The target is the FixG C-terminal immunoglobulin-like domain-containing protein from Erythrobacteraceae, or possibly one domain of it: MAVGLGPLEKSGTTASERKGLYLTLRNPYPGAHRFRAFVEEGSGIAAERVTILPSVSTIAPGANRRILVVVDGLVPGEEVRFRLCAERIEERRVSVHARVCSKLGVRRLRSAR

The starting binder was an antibody Fv: VH: QVQLQESGAGLVKPSETLSLTCGVAGGSISGQLWSWIRQPPGKGLEWIGEIYGRDVTNYNPSLKSRVTISVDTSKSQFSLKLSSVTAADTAVYYCARESNSGSAYLYFDYWGQGTLVTVSS VL: DIQMTQSPSILSASVGDRVTITCRASQSSSAIVAWYQQKPGKAPTLVIYDTSNLASGVPSRFSGTESGTEFTLTISSLQPDDFATYYCQQANEKSFTFGQGTKLEIK

Structure prediction before any mutation:
């Protein structure tokens, strides 16, 4: 049973140095569990440029959590693509093969404003 | 403890712009999601929109064309502007913080006391 | 958008009664539900979050459940402090939506 993360692909455009994208994280398991969301290393952006709200969630069985993914520091004309992943947290270790990822893209327009 | 307080003119003429400010005390305005919510007299609650940082906004689709929410970090304030008001915009306006307790969002854990704005000729 | 419809609009009950308030989502969805209590002239206060979890300081006589698109707030033994208006609230990736409210009155 895999974590739900949707949509699996999303992009957005901004006139400013910052762009937010909303995703939904679902707990498909019968019990309440903790989940983390994170930028996949090497997927196209330094993790320090991305804020995830929230990056760790406790989610009830069958419930969903809206998350906001914010990309900062965009320069005019910049386009970045990366993967935002989510997985269940175990207290002692994190299982890598149980994760699901969404492909995200953001672009800042060239603007005279 | 975070405290929120709305301020602004309580009377607005039809077709003008309603303008409110929420002061945030006892916590940082940065790194949080802030919302405006309204309640017409004797009626239910309507979410207006939210802001993170200076420019990551999300607005109620039914109001989106008339709403601007902004942040002034130097004053620890965020603001609502609602343009082209009619009598239907008469309501108590609340500012609120979306919960970040234990990384749980999507609920409003702190609310201002509310301020009545009346739209009247 | 997901619409939330509460029933009943007004509920009359006595201290000690078990009462239930229902909120129905307009479609089967990934919505999560919170419940708020609001007394006259006051801002709402959180009672239930994530459909079934009690907010801090809320008495155990309050509980929340779901079945399909229907969400229920239950007060097992009504106390004088519980007479208020109750709102359900859902969030999806686009917006927050509140039910129209249920006024819980004495008698």
């Amino acid at each position: 049973m895999a974590v739900g993360l949707g949509p699996l692909e999303k992009s957005g455009t901004t006139a400013s140095e910052r762009k937010g994208l909303y995703l939904t994280l679902r707990n498909p398991y019968p019990g309440a569990h903790r989940f983390r969301a994170f930028v996949e290393e090497g997927s196209g952006i330094a993790a320090e440029r991305v804020t995830i709200l929230p990056s760790v969630s406790t989610i009830a069985p069958g419930a969903n959590r809206r998350i906001l993914v914010v990309v900062d520091g965009l320069v005019p004309g910049e386009e970045v693509r990366f993967r935002l992943c989510a997985e269940r947290i175990e207290e002692r270790r994190v299982s890598v093969h149980a994760r699901v990822c969404s492909k995200l893209g953001v672009r800042r327009l060239r603007s005279a404003r | 403890q975070v405290q929120l307080q709305e301020s602004g003119a309580g009377l607005v003429k039809p077709s003008e712009t309603l303008s409110l400010t929420c002061g945030v005390a006892g916590g940082s305005i940065s790194g949080q999601l802030w919302s405006w919510i309204r309640q017409p007299p004797g009626k239910g609650l309507e979410w207006i929109g939210e802001i993170y940082g200076r420019d990551v906004t999300n607005y109620n689709p039914s109001l989106k064309s008339r709403v601007t929410i902004s942040v002034d970090t130097s004053k620890s304030q965020f603001s609502l502007k609602l343009s082209s008001v009619t009598a239907a915009d008469t309501a108590v306006y609340y500012c609120a913080r979306e919960s970040n307790s234990g990384s749980a969002y999507l609920y409003f854990d702190y609310w201002g006391q509310g301020t009545l704005v009346t739209v009247s000729s | 958008d997901i619409q939330m419809t509460q029933s009943p609009s007004i509920l009359s009950a006595s201290v000690g009664d078990r009462v239930t308030i229902t909120c129905r989502a307009s479609q089967s969805s990934s919505a999560i539900v919170a419940w708020y209590q609001q007394k006259p002239g006051k801002a709402p206060t959180l009672v239930i979050y994530d459909t079934s979890n009690l907010a801090s300081g809320v008495p155990s006589r309050f509980s929340g459940t779901e079945s399909g698109t229907e969400f229920t707030l239950t007060i097992s033994s009504l106390q004088p402090d519980d007479f208020a208006t109750y709102y359900c609230q859902q969030a999806n990736e686009k917006s927050f939506t509140f039910g129209q409210g249920t006024k819980l009155e004495i008698k």

The site lay mostly on the target's strands, where hydrophobic L53, L68 and V70 were accompanied by Y22 and the basic R18, R65 and R66. In the starting model, heavy-chain CDR-H2 covered the hydrophobic residues, while acidic side chains from both antibody chains paired with those arginines. Numbering is sequential along each chain shown and follows no antibody scheme. All structures and mutation effects here were inferred from computational predictions, not measured.

## Variant 1: heavy-chain Y52T/V56Y

The CDR-H2 pair Y52T/V56Y ranked lower than the starting sequence. Heavy-chain Y52 had rested against target L53 and V70, and heavy-chain V56 against target R18 and L68. The variant could not be placed reliably, so its contacts are unknown. Threonine may have been too short to replace the ring, or the new tyrosine too bulky for the valine's space, but the two effects could not be separated.

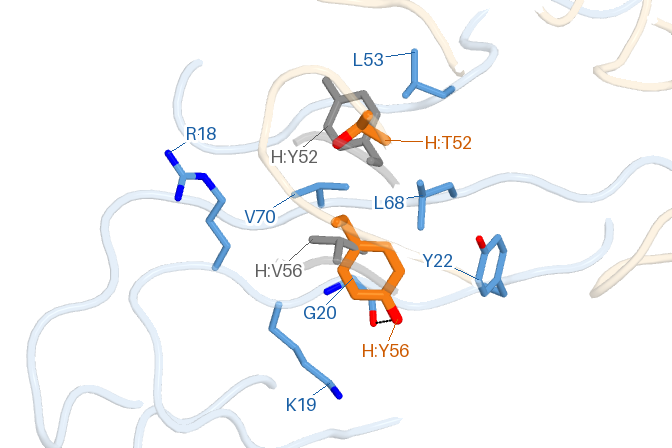
Heavy-chain Y52T/V56Y near target R18, L53, L68 and V70, with old side chains in gray, new ones in orange and target residues in blue. In every panel, a dashed line is a polar contact in that particular model; a bond that most other predictions lack is treated as absent in the text.

## Variant 2: heavy-chain Y52I/S103R

Predicted affinity was lower with Y52I/S103R than with the starting sequence. Heavy-chain S103, in CDR-H3, had only grazed target P54, V56 and S57, and no dependable binding geometry emerged for the variant. Isoleucine kept position 52 hydrophobic but removed the ring that met target L53 and V70, while arginine added positive charge near an already basic surface. Either could have contributed.

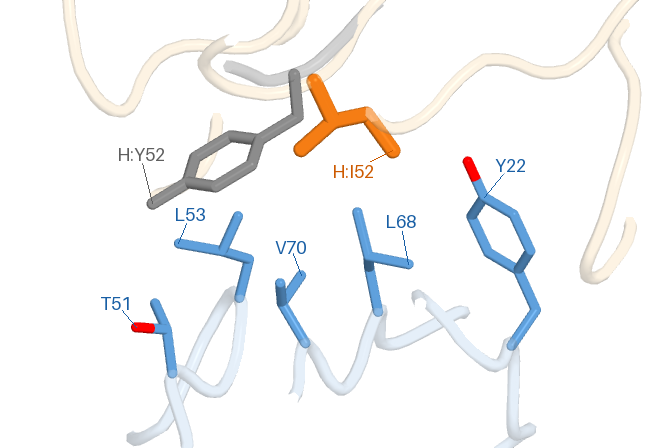
Heavy-chain Y52I, with the variant overlaid on the earlier design's pose, beside target L53, L68 and V70.

## Variant 3: heavy-chain R54P

R54P in CDR-H2 was computed to be favorable, and this variant became the parent sequence. The original arginine had made marginal contact with target R18, whereas proline settled against it. Light-chain I32 also gained contact with target R65. Removing a positive charge beside R18 plausibly relieved repulsion, and proline's restricted backbone may have steadied the loop.

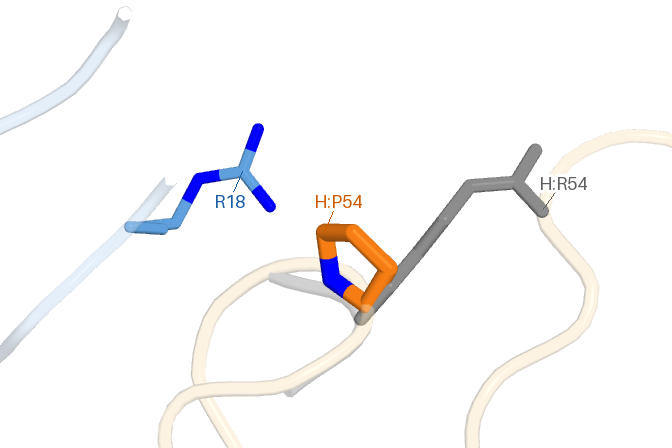
Heavy-chain R54P next to target R18.

## Variant 4: heavy-chain S101T/G102E

Computed binding went up with S101T/G102E in CDR-H3, and both mutations joined R54P in the parent sequence. Neither original residue had touched the target consistently. Heavy-chain E102 now formed a salt bridge with target R34, lay against target V56 and S57, and hydrogen-bonded to target T58, including a bond between the two backbones. Both new residues also made backbone hydrogen bonds with target R65.

Glutamate offers reach and charge that glycine lacks, which suggests it mattered more, although neither mutation was tested alone.

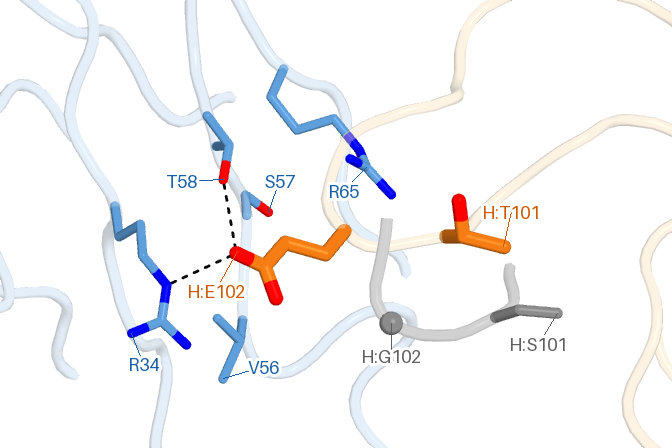
Heavy-chain S101T/G102E with target R34, V56, S57, T58 and R65.

## Variant 5: heavy-chain Y52I

On its own, Y52I ranked far lower than the updated parent sequence. Heavy-chain Y52 had by now been covering target L53, L68 and V70, and with isoleucine the model found no trustworthy arrangement of the complex. This comparison isolated the position. A broad aromatic ring probably spanned the patch in a way that a smaller, branched side chain could not, despite being hydrophobic.

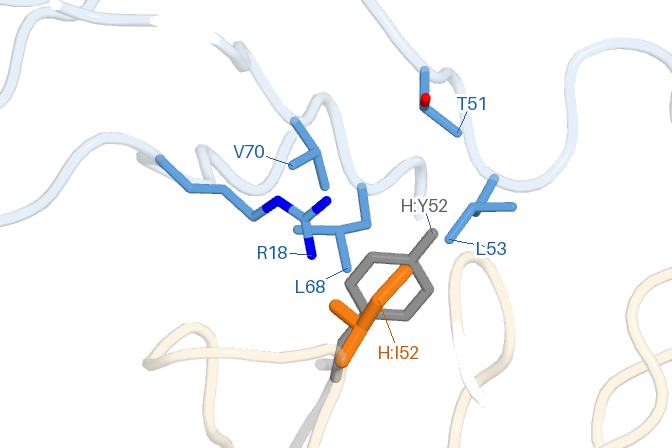
Heavy-chain Y52I among target R18, T51, L53, L68 and V70.

## Variant 6: light-chain F96K

F96K in CDR-L3 made the antibody much less likely to bind, by the model. Light-chain F96 had lain against target R66, the arginine that also paired with heavy-chain E50 and E98. The variant's placement was too uncertain to read contacts from. Lysine removed an aromatic face suited to arginine and presumably brought a like charge close to it.

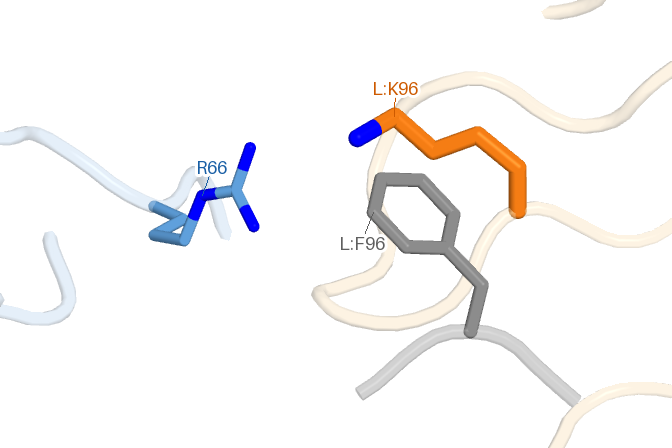
Light-chain F96K beside target R66.

## Variant 7: light-chain F96Y

F96Y was computed to be strongly unfavorable. Light-chain Y96 hydrogen-bonded to target R66, where phenylalanine had simply leaned against it. That contact does not explain so large a loss. The added hydroxyl may have crowded the site or disturbed the arginine's position among its acidic partners, so a new hydrogen bond should not be read as a gain in itself.

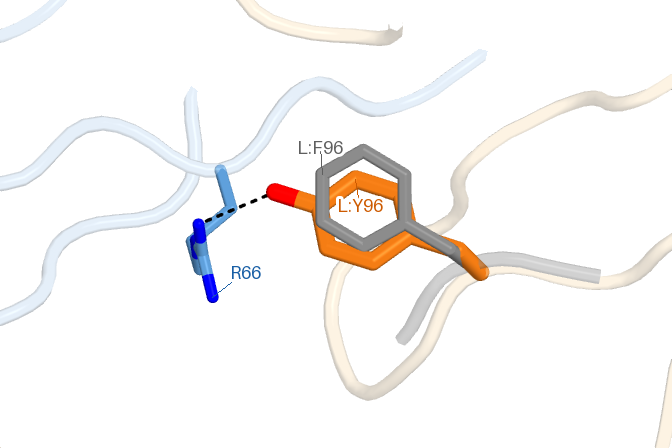
Light-chain F96Y and target R66, with the old binder overlaid on the new pose.

## Variant 8: heavy-chain N58V/E98Y

With N58V/E98Y, predicted affinity was far lower than for the parent sequence. Heavy-chain N58 in CDR-H2 had contacted target Y22, and heavy-chain E98 in CDR-H3 had formed a salt bridge with target R66. Neither replacement could be located with confidence. Exchanging that acid for a bulky neutral ring is a plausible cause, but the valine may also have cost something.

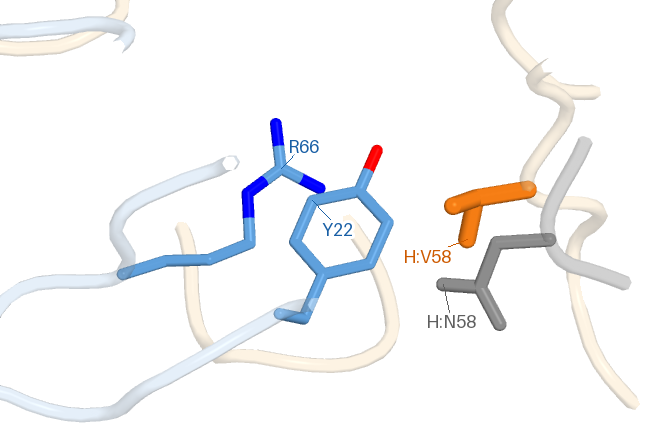
Heavy-chain N58V with target Y22 and R66.

## Variant 9: heavy-chain N100F/E102Q

Computed binding went down when CDR-H3 carried N100F/E102Q. Heavy-chain N100 had hydrogen-bonded to target R65, while phenylalanine contacted target L53 instead. Heavy-chain Q102 only brushed target P54, V56 and S57, without glutamate's salt bridge to target R34 or its bonds to T58 and R65. Heavy-chain L106 also replaced Y105 against target R65.

The loop appeared to have traded a polar network for hydrophobic contact that did not compensate, though either mutation could have driven the shift.

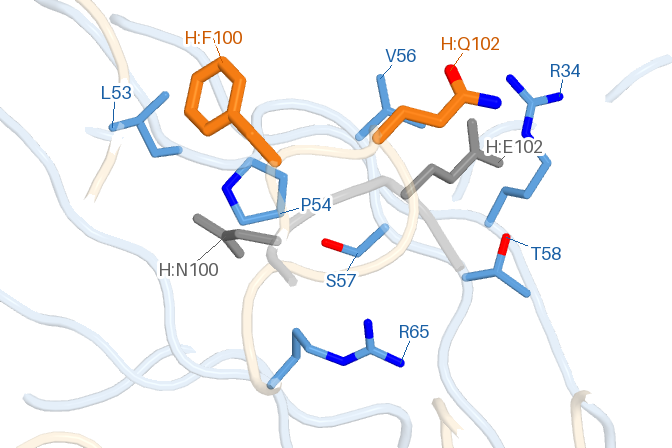
Heavy-chain N100F/E102Q near target R34, L53, T58 and R65.

## Variant 10: heavy-chain G31S/Y105P

G31S/Y105P ranked far below the parent sequence. Heavy-chain position 31, in CDR-H1, had no persistent target contact with either residue. In CDR-H3, heavy-chain Y105 had hydrogen-bonded to the backbone of target T58 and rested on target R65. Proline touched target P54 and R65 but lost that bond. The missing tyrosine and a more constrained loop seem the likelier explanation, although an indirect effect of G31S remains possible.

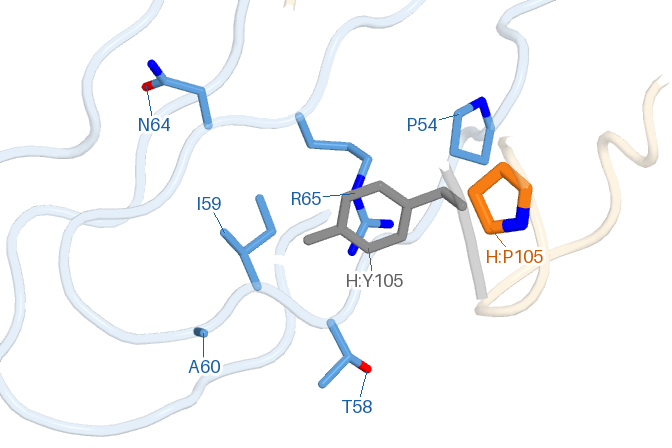
Heavy-chain Y105P near target P54, T58 and R65.

## Variant 11: heavy-chain Y52E/Y105W

By the model, Y52E/Y105W was much less likely to bind. No reliable complex was obtained, leaving only the parent's contacts to reason from. Heavy-chain E52 would put a charge against target L53, L68 and V70. Heavy-chain W105 would remain aromatic beside target R65, but it is larger than tyrosine and might not reproduce the bond to the target T58 backbone.

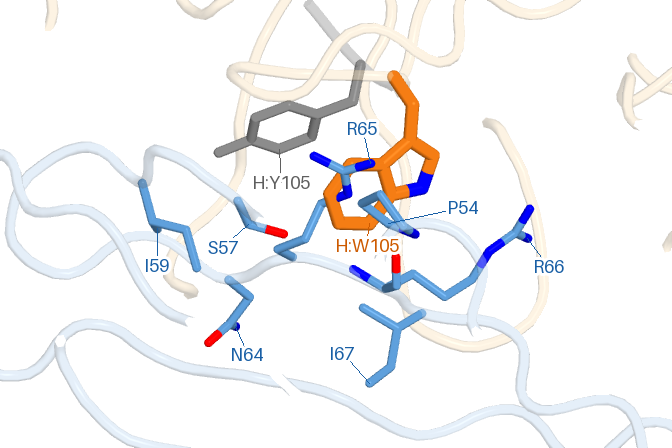
Heavy-chain Y105W, with the variant overlaid on the earlier design's pose, near target P54, S57, N64 and R65.

## Variant 12: heavy-chain Y52H/E98Y

The combination Y52H/E98Y was computed to be unfavorable. Heavy-chain H52 kept contact with target L53 and hydrogen-bonded to target R18, but no longer reached L68 or V70. Heavy-chain Y98 scarcely met target R66, where glutamate had formed a salt bridge. Heavy-chain Y105 also moved from target R65 to L53, while heavy-chain L106 picked up R65. Reduced hydrophobic coverage and the lost charge pair could both have mattered.

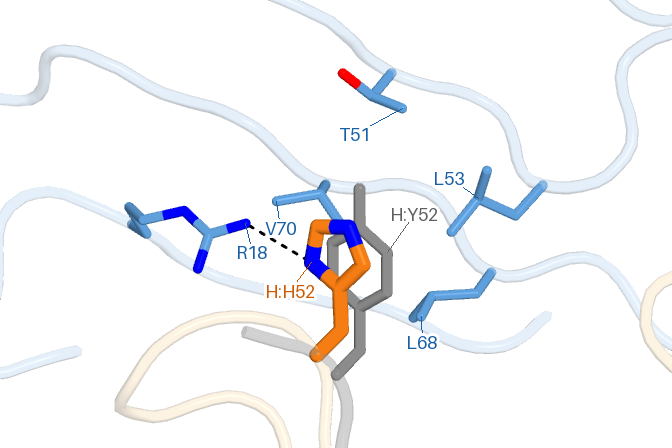
Heavy-chain Y52H with target R18, L53, L68 and V70.

## Variant 13: light-chain K94E

Predicted affinity was higher with K94E in CDR-L3, which was carried into the parent sequence. The lysine had no stable target contact, whereas light-chain E94 formed a salt bridge with target K10 and sat against target Y22. Elsewhere, heavy-chain D55 gained close contact with target R18, and heavy-chain V56 lost contact with target G20. The charge reversal probably made this loop a better match for the basic surface.

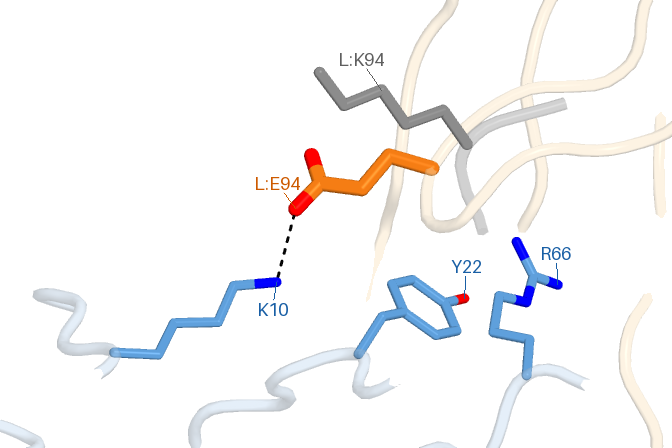
Light-chain K94E with target K10, Y22 and R66.

## Variant 14: heavy-chain Y105V/light-chain E94P

Computed binding fell sharply with heavy-chain Y105V/light-chain E94P. Valine contacted target P54 in place of tyrosine's interactions with T58 and R65. Proline gave up target K10 and Y22 and only skimmed R66. Heavy-chain N100 and T101 lost their hydrogen bonds to target R65, and heavy-chain D55 lost its packing against target R18, although heavy-chain L33 gained target L68. With both loops disturbed, the loss could not be assigned to one mutation.

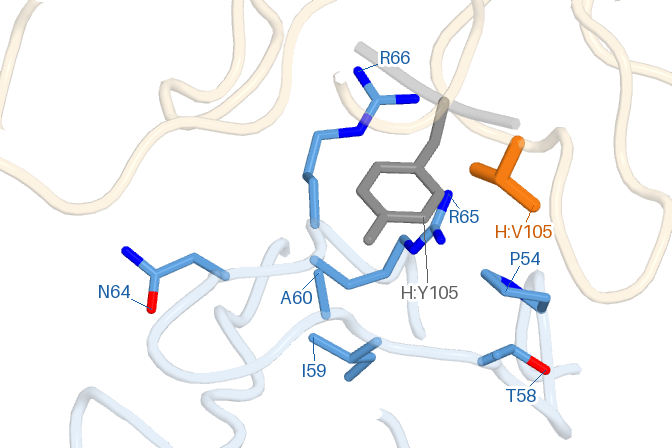
Heavy-chain Y105V near target P54, T58, R65 and R66.

## The best design and what the target favors

Variant 13 was the best overall and ranked far higher than the start, with a confidently predicted interface. It combined heavy-chain R54P/S101T/G102E with light-chain K94E: VH: QVQLQESGAGLVKPSETLSLTCGVAGGSISGQLWSWIRQPPGKGLEWIGEIYGPDVTNYNPSLKSRVTISVDTSKSQFSLKLSSVTAADTAVYYCARESNTESAYLYFDYWGQGTLVTVSS VL: DIQMTQSPSILSASVGDRVTITCRASQSSSAIVAWYQQKPGKAPTLVIYDTSNLASGVPSRFSGTESGTEFTLTISSLQPDDFATYYCQQANEESFTFGQGTKLEIK

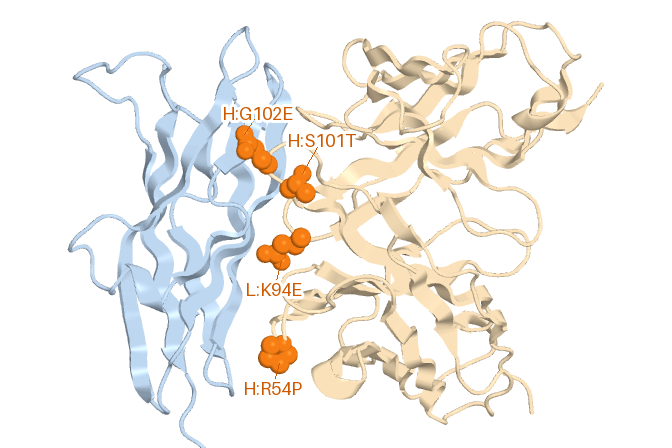
The whole final complex, with the target in pale blue, the binder in pale orange and side chains that differ from the start as orange spheres.

The predictions favored acidic residues facing the target's basic ones. In the final model, heavy-chain E50 and E98 paired with target R66, heavy-chain D55 with target R18, heavy-chain E102 with target R34, and light-chain E93 and E94 with target K10.

They also favored particular aromatics. Single mutations supported heavy-chain Y52 over target L53, L68 and V70, and light-chain F96 against target R66, where even tyrosine fared badly. Paired mutations suggested, less directly, keeping heavy-chain N100, T101, E102 and Y105 for their hydrogen bonds around target T58 and R65.

By the model, the things to avoid were positive charge at heavy-chain 54 or light-chain 94 and 96, smaller side chains at heavy-chain 52, and replacements that broke up the salt bridges and hydrogen bonds of CDR-H3.